# Reading a nanobody interface with a DUF7718 protein

The target, a DUF7718 domain-containing protein from Chloroflexota, has this sequence: MTEREFLIYLDPETRLCRYRHYHVSDGKEITEFRIQLEVLVKGEWYAVVRYDTAHGTPHRDILHPNGEQTKDWFEGYSVADVLTIGQSDIMENWPSYRDRFIKEMKK

The starting nanobody is: QVQLQESGGGLVQPGGSLRLSCAASGSISIFNWMGWYRQPPGKQREWVATISSNGNTYYADSVKGRFAISRDNAKNTVYLQMNDLKPEDTAVYYCNAIRGRTRSWGQGTQVTVSS

Folding the sequences together gives this model.
Amino acid sequence: MTEREFLIYLDPETRLCRYRHYHVSDGKEITEFRIQLEVLVKGEWYAVVRYDTAHGTPHRDILHPNGEQTKDWFEGYSVADVLTIGQSDIMENWPSYRDRFIKEMKK
Amino acid sequence: QVQLQESGGGLVQPGGSLRLSCAASGSISIFNWMGWYRQPPGKQREWVATISSNGNTYYADSVKGRFAISRDNAKNTVYLQMNDLKPEDTAVYYCNAIRGRTRSWGQGTQVTVSS
Repeated sequence: MTEREFLIYLDPETRLCRYRHYHVSDGKEITEFRIQLEVLVKGEWYAVVRYDTAHGTPHRDILHPNGEQTKDWFEGYSVADVLTIGQSDIMENWPSYRDRFIKEMKK
Repeated sequence: QVQLQESGGGLVQPGGSLRLSCAASGSISIFNWMGWYRQPPGKQREWVATISSNGNTYYADSVKGRFAISRDNAKNTVYLQMNDLKPEDTAVYYCNAIRGRTRSWGQGTQVTVSS
């Protein structure tokens, strides 16, 4: 069993948005992961979108400033496939996720 | 309940093209994720492509650059354009859709790539 953990700033010049990554591998397959987009707002880091394998089924959480979450469960998808989808989603779409979260905070 | 029906499969020579359709019995705009899986003969089902409600697309490495997923919400249909087909693309192709805990899978359409 191998664990991997790392952090990447998505906006390296301003360092307000980052990708947090964690996964476990058994040498053949990824068996667990948690990846998320985090944004810094007024000195505090907030998770904005997360993909993880909690309780065995891969899912995406949309996180809101009011504490509410919207979940989509990828039943029938493999762990590795959802990790690939989730990484691509965060890496390609983080500005939209950031802007949505910040807009919701100012309501 | 939204039901999904695949079509467009068939027999094609290597290097050929096919377009699969996944027609929904209701609005596909309610789903956050739609996609395609395939099951090759005697193998486990494997992911092919996924499209989000925002139109973002995601592909398995084995099909990247050859396949394109798209959606037409007005026709309640998701498409898989398959180009440069190879014998290893032979499989039953299944469409799926996800929102929350709700999921839907089609019954599949056969694609056979051989001389």

The site spans the target's strand residues Arg60, Asp72 and Trp73, a loop from Phe74 to Ser78, and a helical face from Asp81 to Asn93. Numbering is sequential along each chain, not an antibody scheme. All structures and binding outcomes here come from computation, not measurement.

Every swap is made in the nanobody, and each mutant is compared with the reference, the best design so far.

## The strand and the helical face

Problem 1. What does Trp33→Lys do in CDR1?

Solution. The predicted effect is strongly negative. Tryptophan lies against target Arg60, Asp72, Phe74 and Ile85 and hydrogen-bonds to Asp72. Lysine makes a salt bridge to Asp72, bonds to the Trp73 backbone and still touches Phe74, but the pose shifts and binder Asn32 loses its hold on Asp72. A charge pair apparently cannot replace the broad ring.

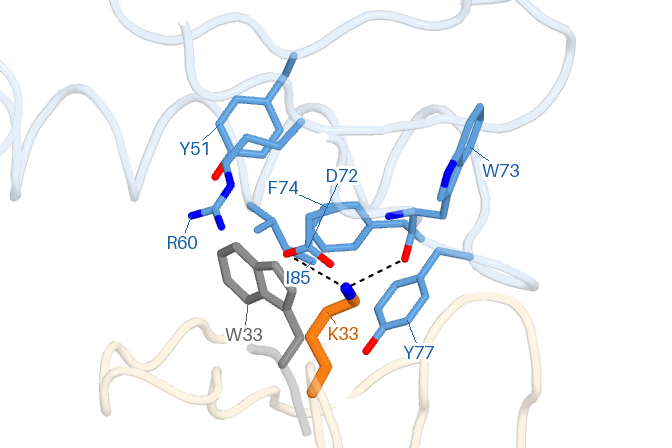
Trp33→Lys near target Arg60, Asp72, Phe74 and Ile85, with the old side chain gray, the new one orange and target residues blue. Each close-up shows one of several predicted models, with close polar atoms joined by dashes; a bond that most other predictions lack is treated as absent in the text.

Problem 2. How does Tyr58→Lys fare in CDR2?

Solution. It underperforms badly in silico. Tyrosine rests on target Ile85, Ser88 and Asp89 and hydrogen-bonds to Asp89. Lysine might seem suited to this acidic helix, yet no reliable pose emerges, perhaps because the flat ring is gone.

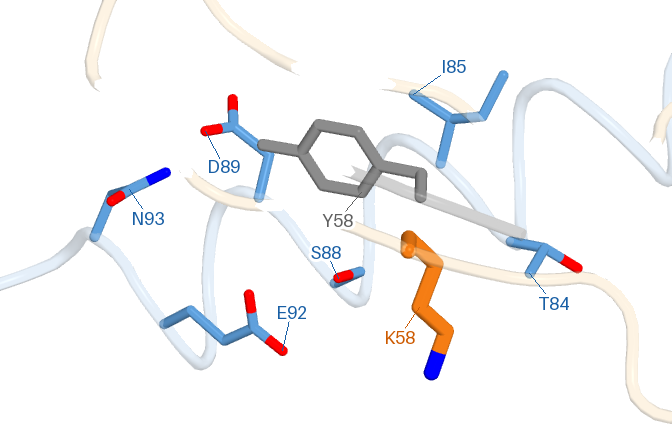
Tyr58→Lys beside target Ile85, Ser88, Asp89 and Glu92.

Problem 3. What about Tyr58→Phe?

Solution. This swap is predicted to stabilize the complex and is carried into the reference. The hydrogen bond disappears, but the ring stays against target Ser88 and Asp89, and binder Trp105 gains contact with target Tyr77. The ring seems to be what counts, as a hydroxyl must give up water to bond and may gain little overall.

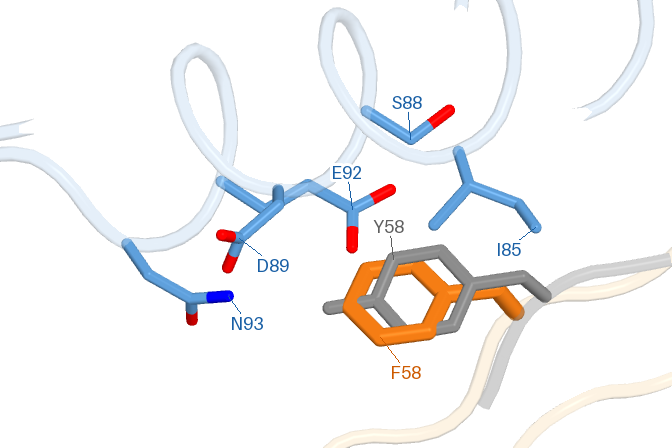
Tyr58→Phe beside target Ile85, Ser88 and Asp89.

## Around the target's loop

Problem 4. What follows from Gly35→Trp in CDR1?

Solution. The predicted effect is severely negative. Glycine only grazes target Tyr77, and with tryptophan the complex has no dependable pose. The apparent gap is probably too small for so large a ring.

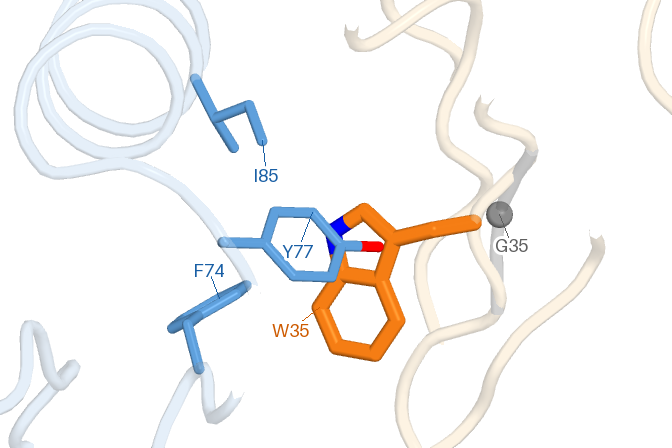
Gly35→Trp laid onto the reference pose, with target Phe74, Tyr77 and Ile85.

Problem 5. How does Gly100→Gln change CDR3?

Solution. The mutant greatly underperforms in silico. Glutamine keeps glycine's backbone hydrogen bonds to target Asp72 and Trp73, but binder Trp105 loses touch with target Gly76 and Tyr77. Local contacts do not explain the drop; the loop may need glycine's backbone freedom.

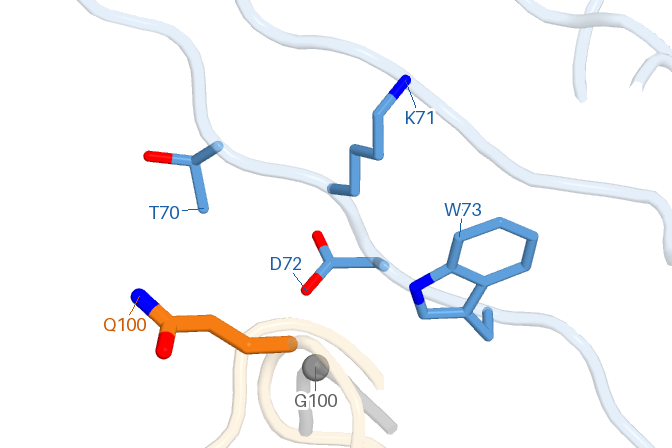
Gly100→Gln near target Lys71, Asp72 and Trp73.

Problem 6. What is the effect of Thr50→Arg in CDR2?

Solution. It is predicted to destabilize the complex greatly. Threonine sits just within reach of target Tyr77 and Ile85, whereas arginine yields no credible pose. A long, charged side chain plausibly crowds this largely nonpolar spot.

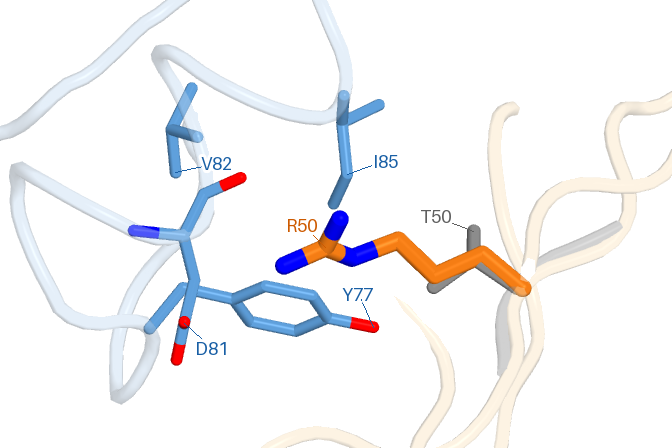
Thr50→Arg laid onto the reference pose, with target Tyr77, Asp81 and Ile85.

## CDR1 opposite Asp72

Problem 7. How does Asn32→Tyr compare with the reference?

Solution. It underperforms by a wide margin in silico. Asparagine touches and hydrogen-bonds to target Asp72, while tyrosine finds no lasting partner, and binder Trp105 leaves target Tyr77. The rigid ring seems unable to aim its hydroxyl at the carboxylate.

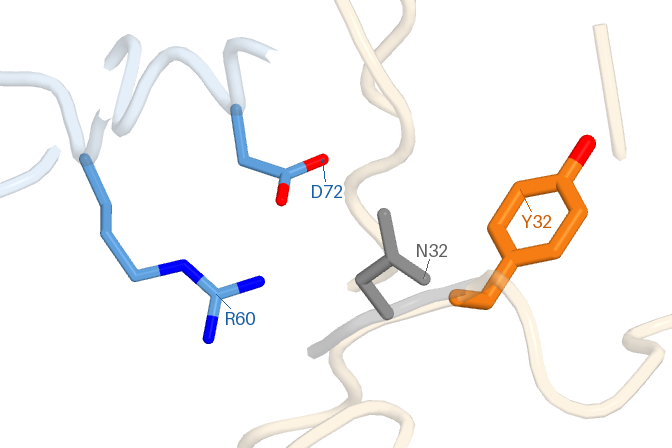
Asn32→Tyr near target Arg60 and Asp72.

Problem 8. And Asn32→Arg?

Solution. The predicted effect is positive, and the reference now carries Arg32 with Phe58. Arginine keeps contact with target Asp72 and turns the neutral hydrogen bond into a salt bridge. That attraction appears to outweigh repulsion from nearby target Arg60.

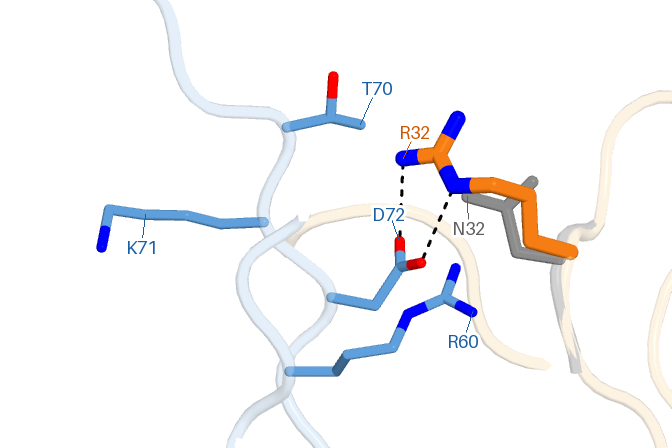
Asn32→Arg with target Arg60, Thr70, Lys71 and Asp72.

Problem 9. What happens with Trp33→Phe next door?

Solution. The mutant underperforms in silico. Phenylalanine still covers target Arg60, Asp72 and Phe74, but it misses Ile85 and has no ring NH to offer Asp72. Binder Trp105 also loses target Tyr77. Together with the lysine result, this suggests that an aromatic ring matters and the larger indole fits better.

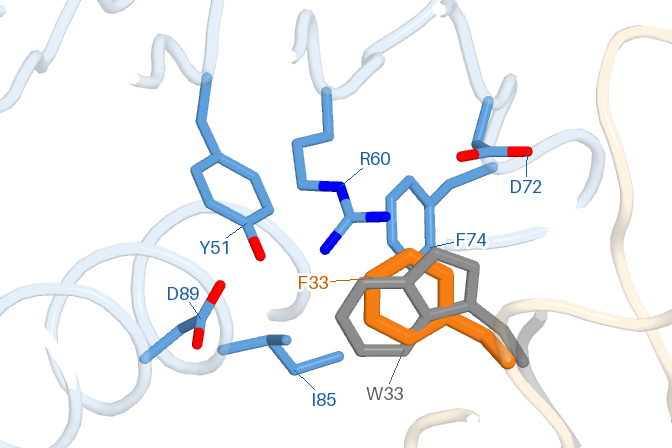
Trp33→Phe among target Arg60, Asp72, Phe74 and Ile85.

## CDR3 and the surroundings of Tyr77

Problem 10. What does Gly100→Ala do in CDR3?

Solution. It is predicted to be strongly destabilizing. The backbone bonds to target Asp72 and Trp73 vanish, leaving a faint touch on Trp73. Binder Trp33 loses its bond to Asp72 and its contact with Ile85, while binder Trp47 and Thr50 engage target Tyr77. Even one methyl group seems enough to reseat the interface.

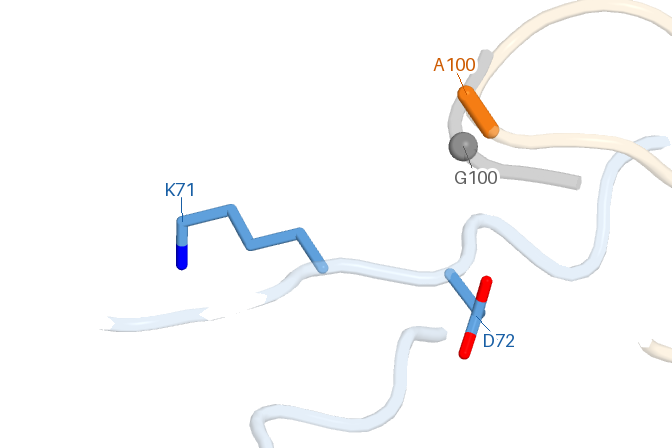
Gly100→Ala near target Lys71 and Asp72.

Problem 11. How does Thr50→Glu fare in CDR2?

Solution. The predicted effect is large and negative. Glutamate presses against target Tyr77 and Ile85 and hydrogen-bonds to Tyr77, far more than threonine's glancing contact. However, binder Tyr37 loses its bond to the target Ser78 backbone, and binder Phe58 and Trp105 lose contacts too. Since arginine also suffers, length or buried charge of either sign is the likely cost.

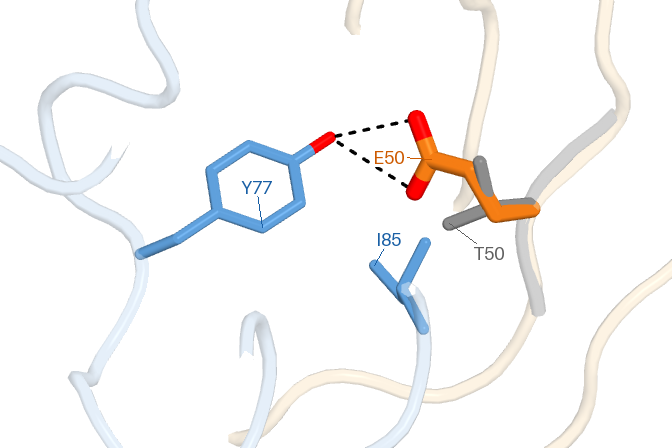
Thr50→Glu beside target Tyr77 and Ile85.

Problem 12. What comes of Arg99→Trp in CDR3?

Solution. It underperforms the reference in silico. Both side chains merely brush target Asp72. Binder Asn56 gains a hydrogen bond to target Asn93, while binder Trp105 loses target Tyr77. These contacts offer no clear explanation, though a positive charge may help near this acidic surface.

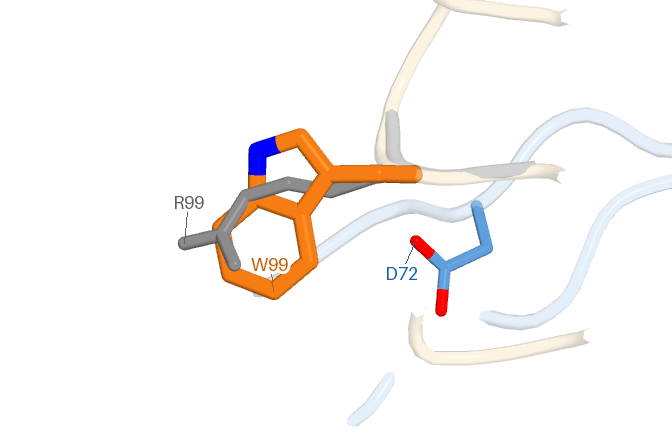
Arg99→Trp near target Asp72.

Problem 13. What about Gly100→Tyr in the same loop?

Solution. This swap is predicted to destabilize the complex severely. The backbone bond to target Trp73 survives, but the one to Asp72 goes. Binder Tyr37 loses its bond to target Ser78, and binder Trp105 leaves target Gly76 and Tyr77. Small, polar and aromatic replacements all fare poorly, which points to a loop shape that depends on glycine.

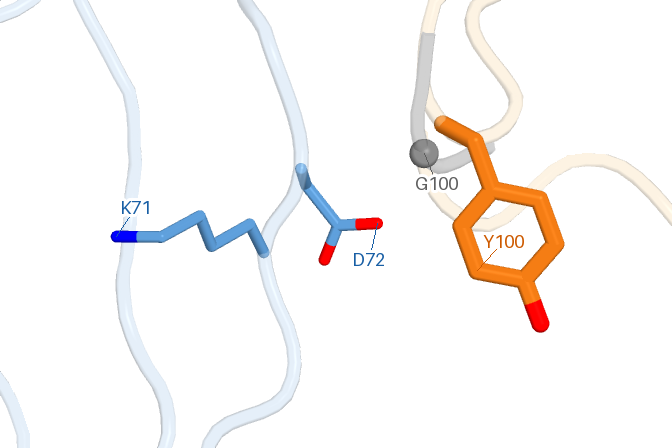
Gly100→Tyr near target Lys71 and Asp72.

Problem 14. How does Gly35→Ala affect CDR1?

Solution. The predicted effect is strongly negative. Alanine, like glycine, only skims target Tyr77, yet binder Tyr37 loses its bond to target Ser78 and binder Trp105 loses target Gly76 and Tyr77. As with tryptophan, added bulk probably keeps the target's loop from settling against the nanobody.

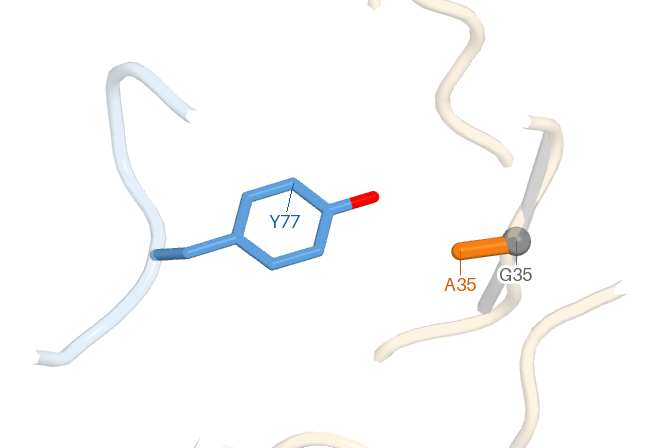
Gly35→Ala beside target Tyr77.

## Glu75 and the rest of the site

Problem 15. What does Arg101→Ser do in CDR3?

Solution. The mutant falls far short of the reference in silico. Arginine lies along target Trp73, while serine makes only slight contact with Glu75. Binder Tyr37 and Trp105 also lose contacts with the target's loop. A long cation probably suits this neighbourhood of an aromatic ring and an acid, and serine has neither the reach nor the charge.

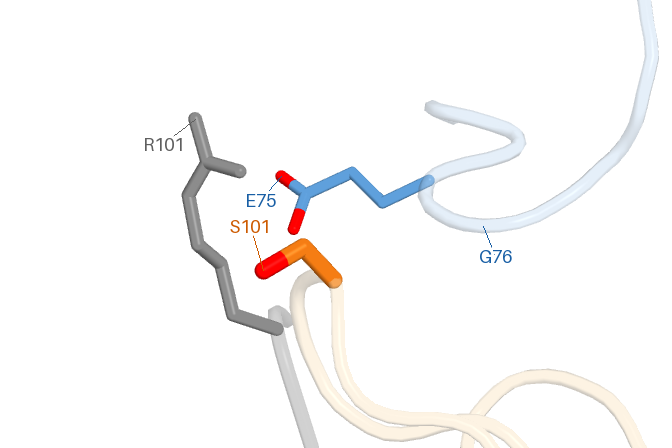
Arg101→Ser near target Glu75 and Gly76, with the old binder laid onto the new pose.

Problem 16. How does Arg103→Thr fare, two residues along?

Solution. It outperforms in silico, so Thr103 joins the reference. Arginine forms a salt bridge with target Glu75 in the starting design but by now only leans on it. Threonine keeps that contact and bonds to the Glu75 backbone, and binder Thr50 gains a bond to target Tyr77. The gain comes even though binder Trp33 and Gly100 lose their hydrogen bonds to the target's strand. A shorter side chain may let the loop seat more comfortably.

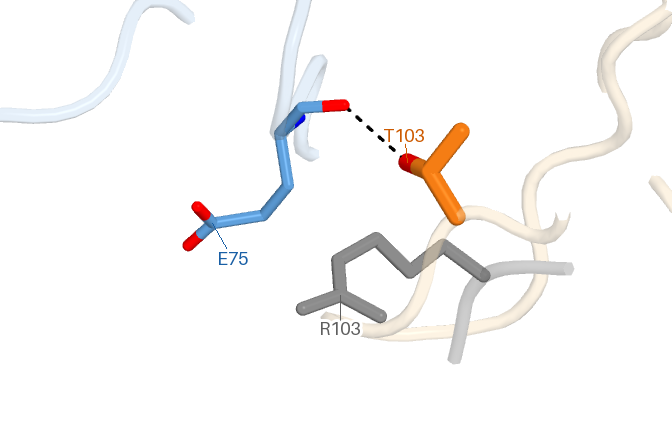
Arg103→Thr beside target Glu75.

Problem 17. What is the effect of Arg32→Lys in CDR1?

Solution. The predicted effect is neutral, and Arg32 stays. Lysine reproduces the contact and salt bridge with target Asp72, as well as the closeness to target Arg60. A flexible positive side chain seems to be the requirement, whichever group carries the charge.

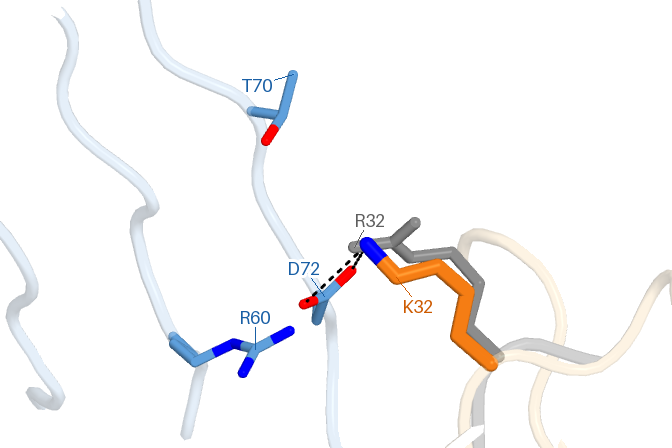
Arg32→Lys with target Arg60, Thr70 and Asp72.

Problem 18. What follows from Asn96→Ser at the base of CDR3?

Solution. It is predicted to destabilize the complex. Asparagine both hydrogen-bonds to target Tyr77 and nestles against it. Serine keeps only the bond, and binder Thr50 loses its own bond to Tyr77. The larger amide probably helps hold that ring in position.

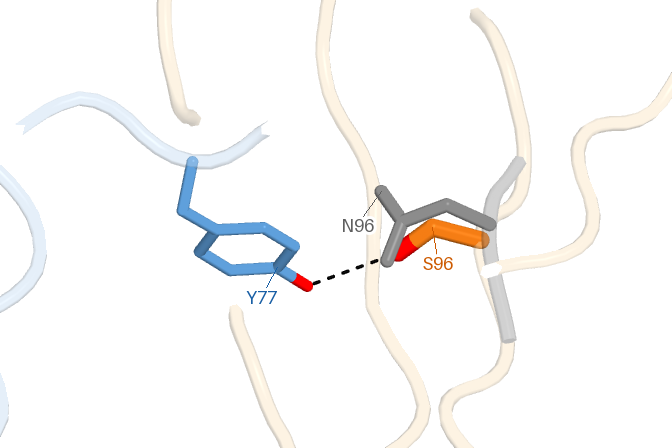
Asn96→Ser beside target Tyr77.

Problem 19. How does Thr103→Ala compare in CDR3?

Solution. It performs about equally in silico, and Thr103 is retained. Alanine still touches target Glu75 but cannot bond to its backbone. Binder Trp33 and Gly100 regain their bonds to the target's strand, while binder Arg101 loses a salt bridge with Glu75. The earlier gain at position 103 may therefore owe more to removing arginine than to adding a hydroxyl.

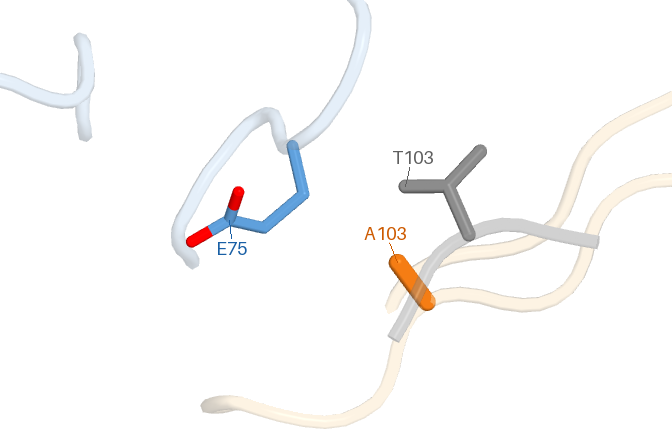
Thr103→Ala beside target Glu75.

## What the target asks of a binder

The best design carries Asn32→Arg/Tyr58→Phe/Arg103→Thr. It far outperforms the starting nanobody in silico, and its interface is predicted with confidence.

Its sequence is: QVQLQESGGGLVQPGGSLRLSCAASGSISIFRWMGWYRQPPGKQREWVATISSNGNTFYADSVKGRFAISRDNAKNTVYLQMNDLKPEDTAVYYCNAIRGRTTSWGQGTQVTVSS

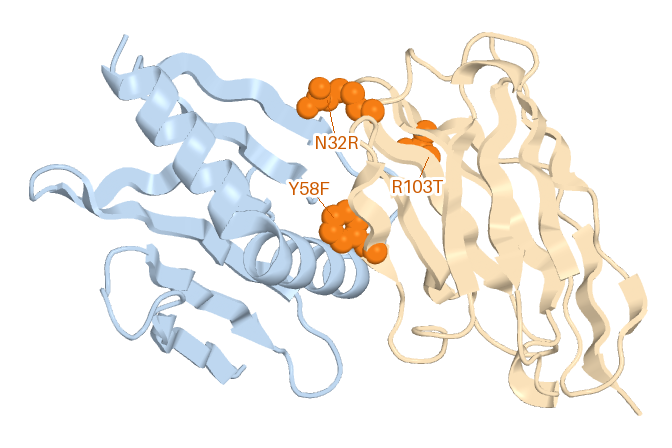
The final complex, with the target pale blue, the binder pale orange and the side chains that differ from the start as orange spheres.

At the target's strand, the predictions favor arginine or lysine at binder position 32 to pair with Asp72, and tryptophan at 33 to cover Arg60, Asp72 and Phe74. On the helix, they favor phenylalanine at binder position 58, against Ile85, Ser88 and Asp89. Binder Trp47 also covers this helix, although no mutant tests it.

Around target Tyr77, the predictions favor a snug fit from binder Asn96 and Thr50, with Gly35 leaving room. Binder Tyr37 and Ile98, both untested, complete this pocket. In CDR3, they favor keeping Arg99 and Gly100, with Arg101 spanning target Trp73 and Glu75, and a small residue such as threonine or alanine at 103.

The predictions disfavor replacing either glycine, putting long charged residues at 50, placing tyrosine at 32, or trading the rings at 33 and 58 for lysine. An added hydrogen bond or salt bridge is not enough when the surrounding fit suffers.